# Nanobody substitutions against an auxin-binding protein

The target is an auxin-binding protein from *Noviherbaspirillum sedimenti*: MQLQKIYSALAFLAVAGTSGCMSTPADLNLSLNRPTAQNKYVVKVHALADPIAINKMHAWEIQLKSPSGEPVPNARITVDGGMPQHLHGFPTQPKVTRELGDGRYLLEGMKFSMPGWWEIKLTIDSTIGTDKVTFNTLISQPATLARGGASAEKSF

The starting nanobody, numbered sequentially like the target: QVQLQESGGGLVQPGGSLRLSCTASESISSLLMMGWYRQISGKERELVARINNTGSYIDYSDSVKGRFTITRDNTKNTVYLQMNSLKRGDTAVYYCNALIWKGGRVQDIWGQGTQVTVSS

The two are predicted to dock like this:
């Protein structure tokens, strides 16, 4: 039995179905440094865990700048996302918990319950205005963890 | 509690070099990021350089790229900042910073700071 490539959350993508494993779109933008959709901000994100382990809660840092490169303080940032091919969100409630200064924000409560393509969606609101950006990340299970069995605990 | 010990600050002429070091009091199992911020007199504290626990991520401010290099020795719980081609505008108090994982949360730890003065 092979998995078909299903992009119902991304209904506007071309279908490339094969039986067996799901695959990620070949043209995903994997940059973790992107402008927001209306170009109100430039956003850089970075995981604080290395490696990122399946089913391990961890934190990310968000760097928020204006298009001219000035740090943006006092923003409200909300976090959403999940696996588009599996039509589910994060198994946790990730949120920005602290402003670290210099336009940097601590995002706590991140957890990836399975390997594959995850989206991290940010909605940013400040005196500059409201805008959105989506980051794509590919989460893999290291060979050591795959053999260990301890990573088999999954939250769905 | 993790404490950070800085060394290597001082007075140097423009174009000169200094090397800062910062040692954490405990092993790195809880350590996420270590690096340096600076406070130039009359300005907000700003990033200089940071490195994660494996060295896979290094972050420099634009003002120091190509002149400063951060490195990490995990066996000594130490990060180093090699500062080359120093300019008068690099005069600041340099603070070591570490982000740690403790009690299910990310916590900051700061050193007491070391003065770097670039003057002829």
């Amino acid at each position: 039995m092979q998995l078909q490539k299903i992009y119902s959350a991304l209904a506007f993508l071309a279908v490339a179905g094969t039986s067996g494993c799901m695959s990620t779109p070949a043209d995903l933008n994997l940059s973790l440094n992107r402008p927001t959709a209306q170009n109100k901000y430039v956003v850089k994100v970075h995981a604080l865990a290395d490696p990122i382990a399946i089913n391990k809660m961890h934190a990310w840092e968000i760097q928020l700048k204006s298009p001219s490169g000035e740090p943006v303080p006092n923003a409200r940032i909300t976090v959403d996302g999940g696996m588009p091919q599996h039509l589910h969100g994060f198994p946790t409630q990730p949120k920005v918990t602290r402003e670290l200064g210099d336009g940097r924000y601590l995002l706590e409560g991140m957890k990836f319950s399975m390997p594959g393509w995850w989206e991290i969606k940010l909605t940013i609101d400040s005196t500059i205005g409201t805008d959105k950006v989506t980051f794509n990340t590919l989460i893999s299970q290291p060979a050591t963890l795959a053999r260990g069995g301890a990573s088999a605990e999954k939250s769905f | 509690q993790v404490q950070l010990q800085e060394s290597g600050g001082g007075l140097v002429q423009p174009g000169g070099s200094l090397r800062l070091s910062c040692t954490a009091s405990e092993s790195i199992s809880s350590l996420l990021m270590m690096g340096w911020y600076r406070q130039i007199s009359g300005k907000e504290r700003e990033l200089v350089a940071r490195i994660n626990n494996t060295g896979s991520y290094i972050d420099y401010s634009d003002s120091v790229k190509g002149r400063f290099t951060i490195t990490r020795d995990n066996t000594k719980n130490t990060v180093y900042l090699q500062m080359n081609s120093l300019k008068r505008g690099d005069t600041a108090v340099y603070y070591c910073n570490a982000l740690i994982w403790k009690g299910g949360r990310v916590q900051d730890i700061w050193g007491q700071g070391t003065q770097v003065t670039v003057s002829s």

All structures and changes in binding are predictions, not measurements.

## S to N at position 56

The first step examines CDR2's S56, which hydrogen-bonds to target D50. Predicted binding is greatly diminished. No reliable pose emerges; perhaps the amide fits poorly beside D50.

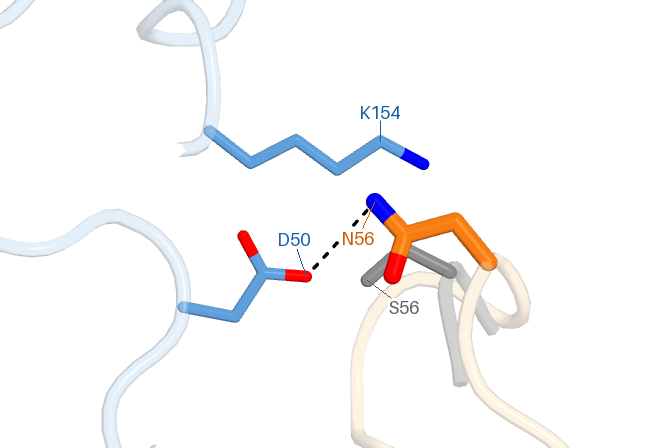
S to N at position 56 near target D50 and K154, with the old side chain gray, the new orange and the target blue. Here and below, any dashes link polar atoms that lie close in one sampled model; the description keeps to bonds found in a majority of the models.

## R to E at position 105

CDR3's R105 forms a salt bridge with target E108. Once it becomes glutamate, the modelled interaction is severely undermined. The pose is uncertain, but charge repulsion is a plausible cause.

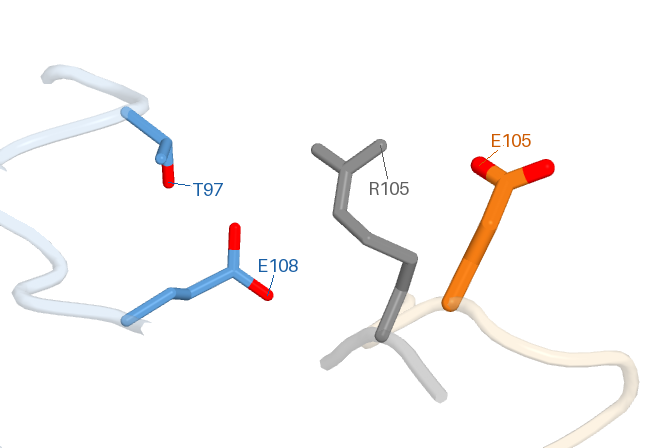
R to E at position 105, overlaid on the earlier pose near target T97 and E108.

## M to E at position 33

CDR1's M33 rests against target L48. The computed verdict on glutamate is a probable gain in affinity, and this variant becomes the reference. E33 hydrogen-bonds to target H46, which may outweigh the like charge of target E61 nearby, though contacts also shift elsewhere.

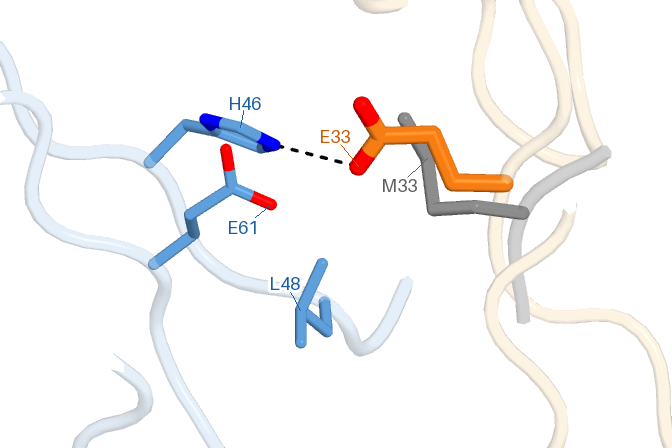
M to E at position 33, with target H46, L48 and E61.

## E to S at position 33, Y to R at 57, D to R at 108

Binder E33 and Y57 hydrogen-bond to target H46, while CDR3's D108 touches target L100 and pairs with R104. With all three replaced, predicted affinity falls steeply. No dependable pose remains, and no single substitution can be blamed.

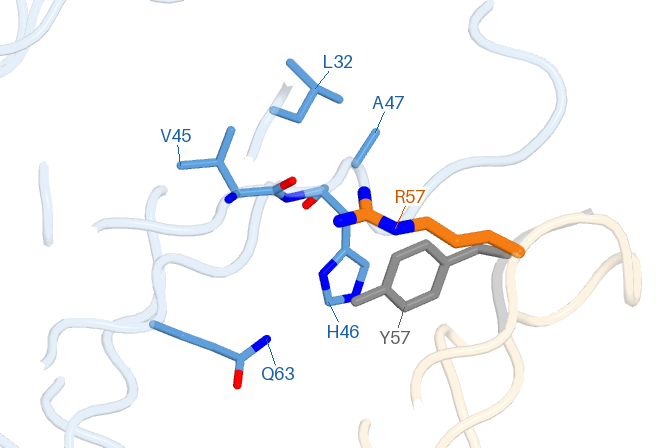
Y to R at position 57, overlaid on the earlier pose near target V45, H46, A47 and Q63.

## L to F at position 31

CDR1's L31 makes no lasting target contact. In the phenylalanine variant, predicted recognition improves, making it the reference. F31 makes none either, but binder R50 now lies against target H46, and binder D59 against target K44, suggesting an indirect effect.

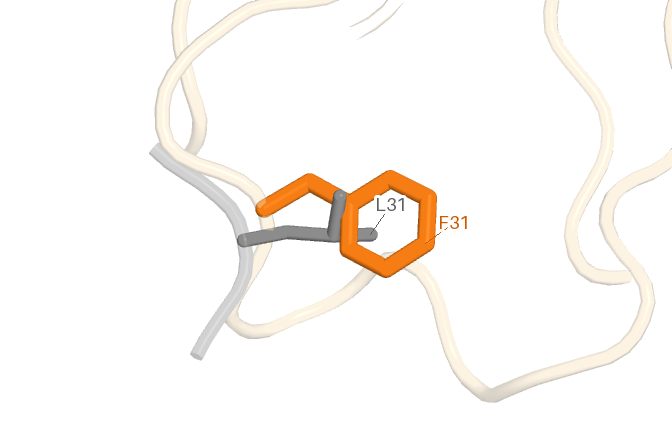
L to F at position 31, with no target residue close enough to draw.

## S to R at position 56

This step returns to binder S56 and its hydrogen bond with target D50. Modelled binding is essentially unaffected, and serine stays. Arginine forms a salt bridge with D50, apparently a fair exchange. Size alone therefore cannot explain the asparagine result.

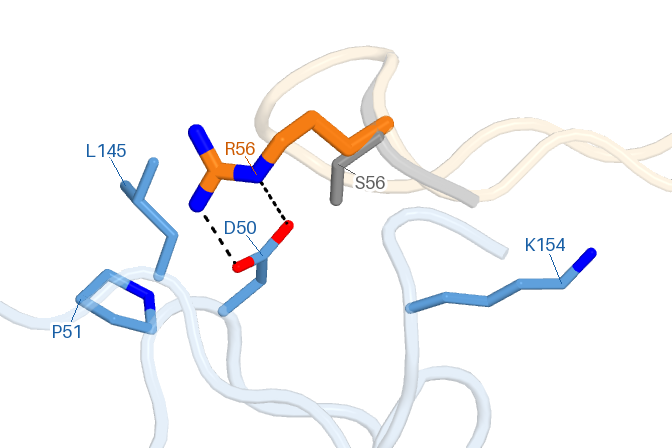
S to R at position 56, with target D50, P51, L145 and K154.

## L to N at position 32

CDR1's L32 leans on target L48. Once asparagine is introduced, the predicted interaction is about as strong as in the reference, which stands. N32 keeps the contact and hydrogen-bonds to the L48 backbone, perhaps compensating for its less hydrophobic surface.

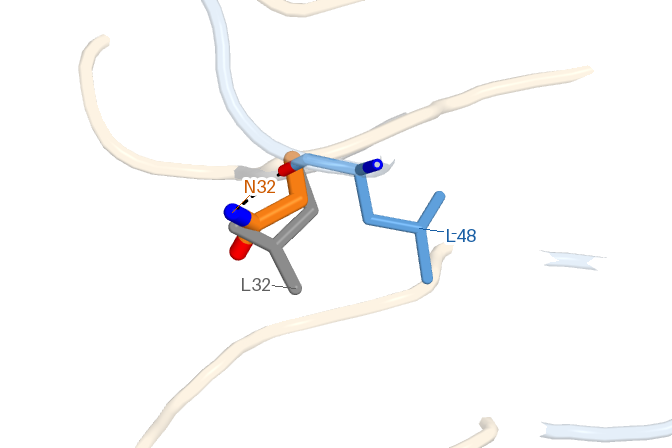
L to N at position 32, with target L48.

## L to Q at position 99

CDR3's L99 nestles against target L48 and L100. The prediction for glutamine is a probable large loss in affinity. Q99 only grazes these leucines, and framework R45 loses its salt bridge to target D102. A polar amide seems ill suited to this hydrophobic patch.

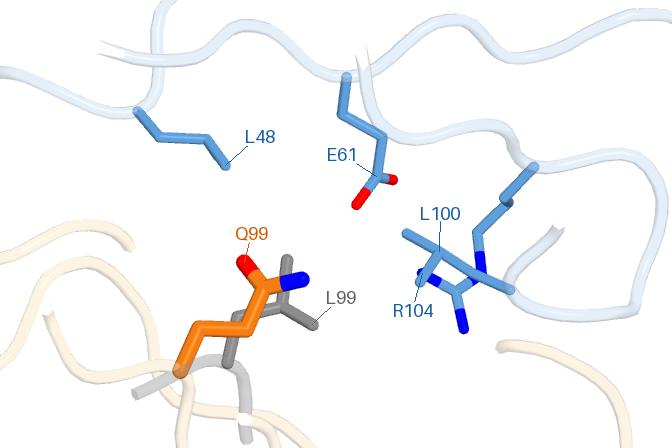
L to Q at position 99, with target L48, E61, L100 and R104.

## Q to E at position 107

CDR3's Q107 only brushes target R98. With glutamate, computed affinity holds steady and the reference is unchanged. E107 is equally peripheral, so the opposite charges presumably gain little from each other.

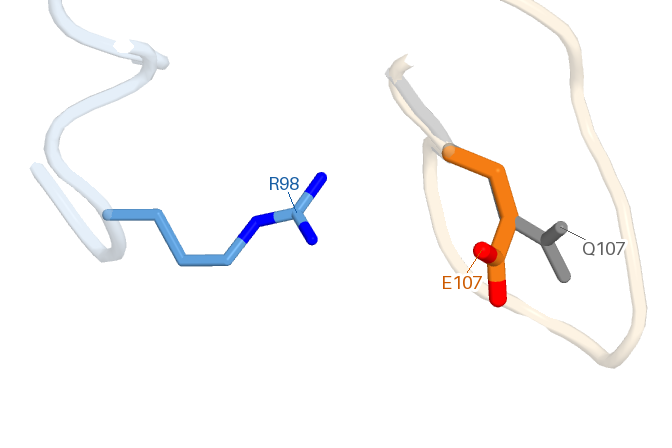
Q to E at position 107, with target R98.

## Y to S at position 57

CDR2's Y57 lies against target H46 and hydrogen-bonds to it. In the serine variant, predicted recognition is far poorer. No trustworthy pose results. Serine keeps a hydroxyl but probably lacks the reach and flat surface needed to engage the histidine.

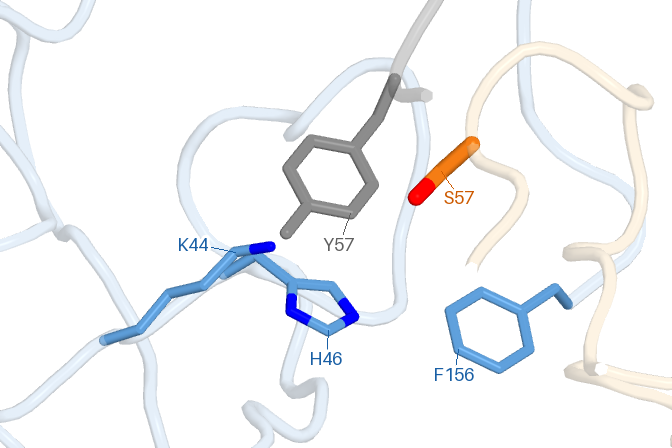
Y to S at position 57, overlaid on the earlier pose near target K44, H46 and F156.

## R to Y at position 50

CDR2's R50 sits near target K44, touches H46, forms a salt bridge with E61 and hydrogen-bonds to Q63. Predicted binding is diminished by tyrosine. Y50 contacts target H46 and R104 but gives up E61 and Q63, and binder Y57 loses its hydrogen bond. New contacts elsewhere apparently cannot replace this polar network.

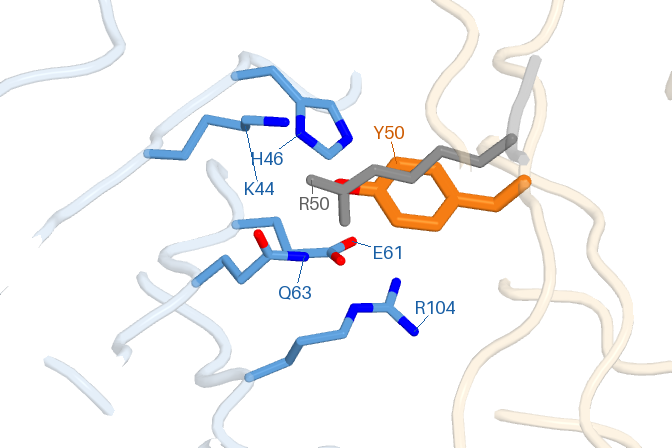
R to Y at position 50, with target K44, H46, E61, Q63 and R104.

## L to I at position 32

Binder L32 contacts target L48 in the reference. Once it becomes isoleucine, the modelled interaction weakens. I32 still touches L48, but binder E33 no longer does. Since asparagine is tolerated, branching near the backbone may be the difficulty.

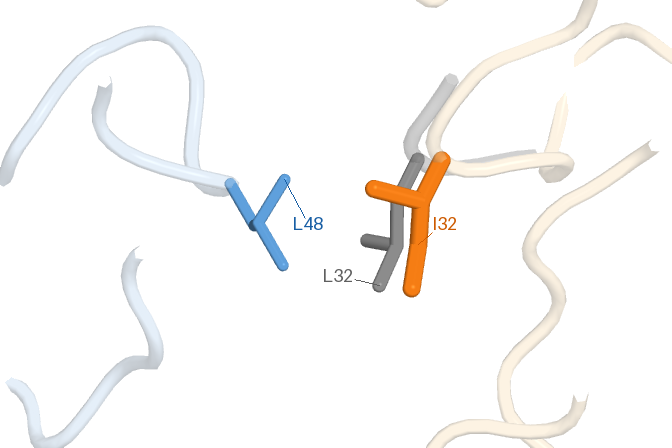
L to I at position 32, with target L48.

## V to F at position 106

CDR3's V106 touches target L106 and makes a backbone hydrogen bond to R98. For phenylalanine, the computed verdict is a probable steep loss in affinity. F106 keeps both and reaches target A59 and E108, yet binder E33 and R50 lose packing contacts. The bulky ring may shift the binder's seating.

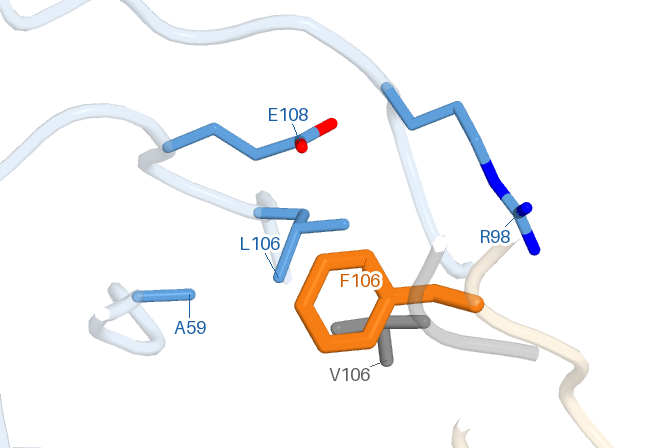
V to F at position 106, with target A59, R98, L106 and E108.

## D to G at position 59

CDR2's D59 rests against target K44 in a salt bridge. With glycine, predicted affinity falls sharply. The complex cannot be placed reliably; lost charge pairing and a looser backbone could both contribute.

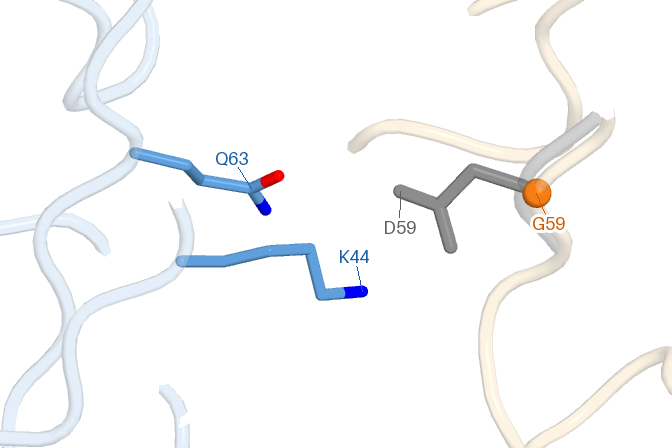
D to G at position 59, overlaid on the earlier pose near target K44 and Q63.

## R to N at position 50, V to W at 106, D to I at 108

Binder R50 engages target H46, E61 and Q63; V106 meets target R98 and L106; and D108 meets target L100 and R104. In the combined variant, predicted recognition is far poorer. N50 only skims target E61 and R104. W106 contacts target A59, L106 and E108 but loses the backbone bond to R98, while I108 lies against target R98 and L100. The result echoes the single substitutions at 50 and 106, without isolating a cause.

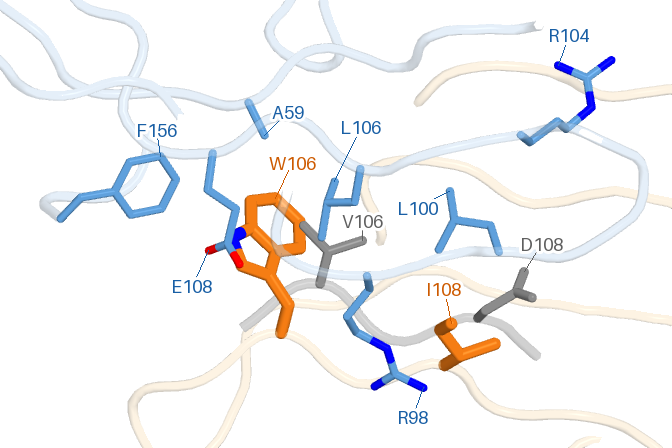
V to W at position 106 and D to I at 108, with target A59, R98, L100, R104, L106 and E108.

## N to D at position 53

CDR2's N53 makes only slight contact with target D50. Predicted binding is greatly diminished by aspartate. No credible pose is found, possibly because the two carboxylates repel.

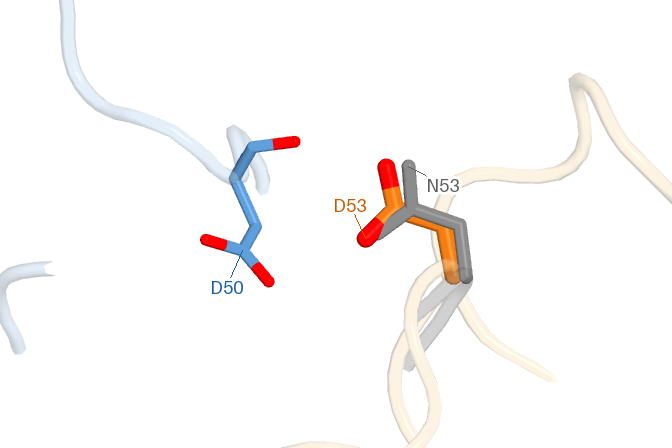
N to D at position 53, overlaid on the earlier pose near target D50.

## W to L at position 101, K to R at 102, D to S at 108

In CDR3, W101 and K102 have no persistent target contacts, while D108 touches target L100 and pairs with R104. Once all three are replaced, the modelled interaction is strengthened, and this becomes the reference. L101 and R102 also lack steady contacts, and S108 only grazes target R98, L100 and R104. Binder R105 gains a salt bridge with target E108, hinting that the loop resettles, but no substitution can be credited alone.

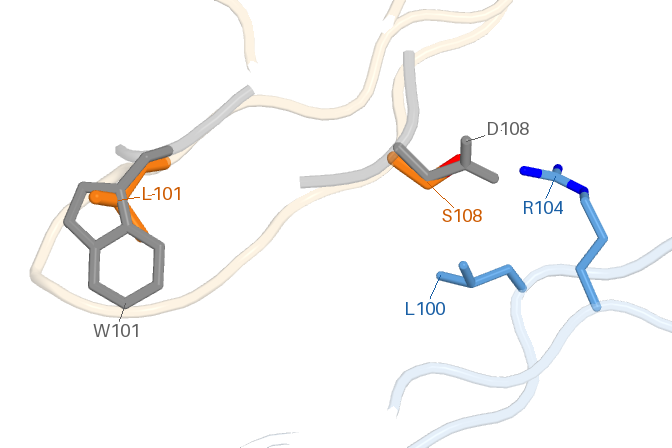
D to S at position 108 and W to L at 101, with target L100 and R104.

## The resulting design

The best design carries F31, E33, L101, R102 and S108. It is predicted to bind far better than the starting nanobody, with a confidently modelled interface.

Its sequence: QVQLQESGGGLVQPGGSLRLSCTASESISSFLEMGWYRQISGKERELVARINNTGSYIDYSDSVKGRFTITRDNTKNTVYLQMNSLKRGDTAVYYCNALILRGGRVQSIWGQGTQVTVSS

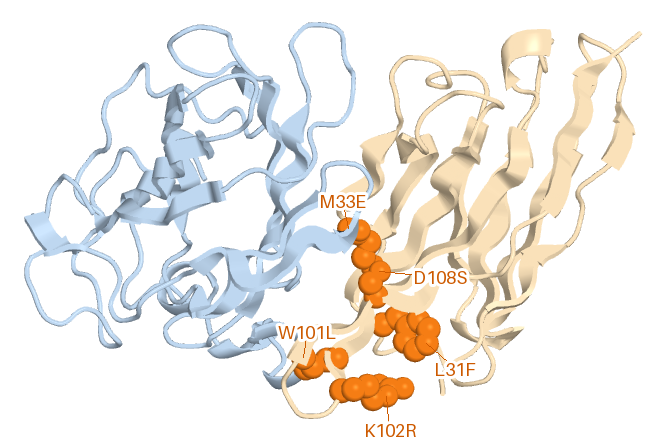
The final complex, with the target pale blue, the binder pale orange and side chains that differ from the start as orange spheres.

## What the target wants from a binder

Along the target's strands, the predictions favor matched charges and hydrogen bonds: binder D59 opposite K44, binder R50 reaching E61 and Q63, and binder R105 opposite E108. Target H46 suits glutamate at binder position 33 and tyrosine at 57. Binder Y37, R45 and N97 also engage the target's D102 and R104, though they are never varied.

The target's leucines favor moderately sized partners: binder L99 against L48 and L100, binder V106 against L106, and leucine or asparagine at position 32 beside L48. Target D50 takes hydrogen bonds from binder T54 and S56, with arginine an equal alternative at 56. Phenylalanine is preferred at binder position 31 despite lacking steady contact.

The predictions disfavor acidic residues at binder positions 53 and 105, bulky aromatics at 106, glutamine at 99, asparagine at 56, isoleucine at 32, and loss of the native side chains at 50, 57 or 59.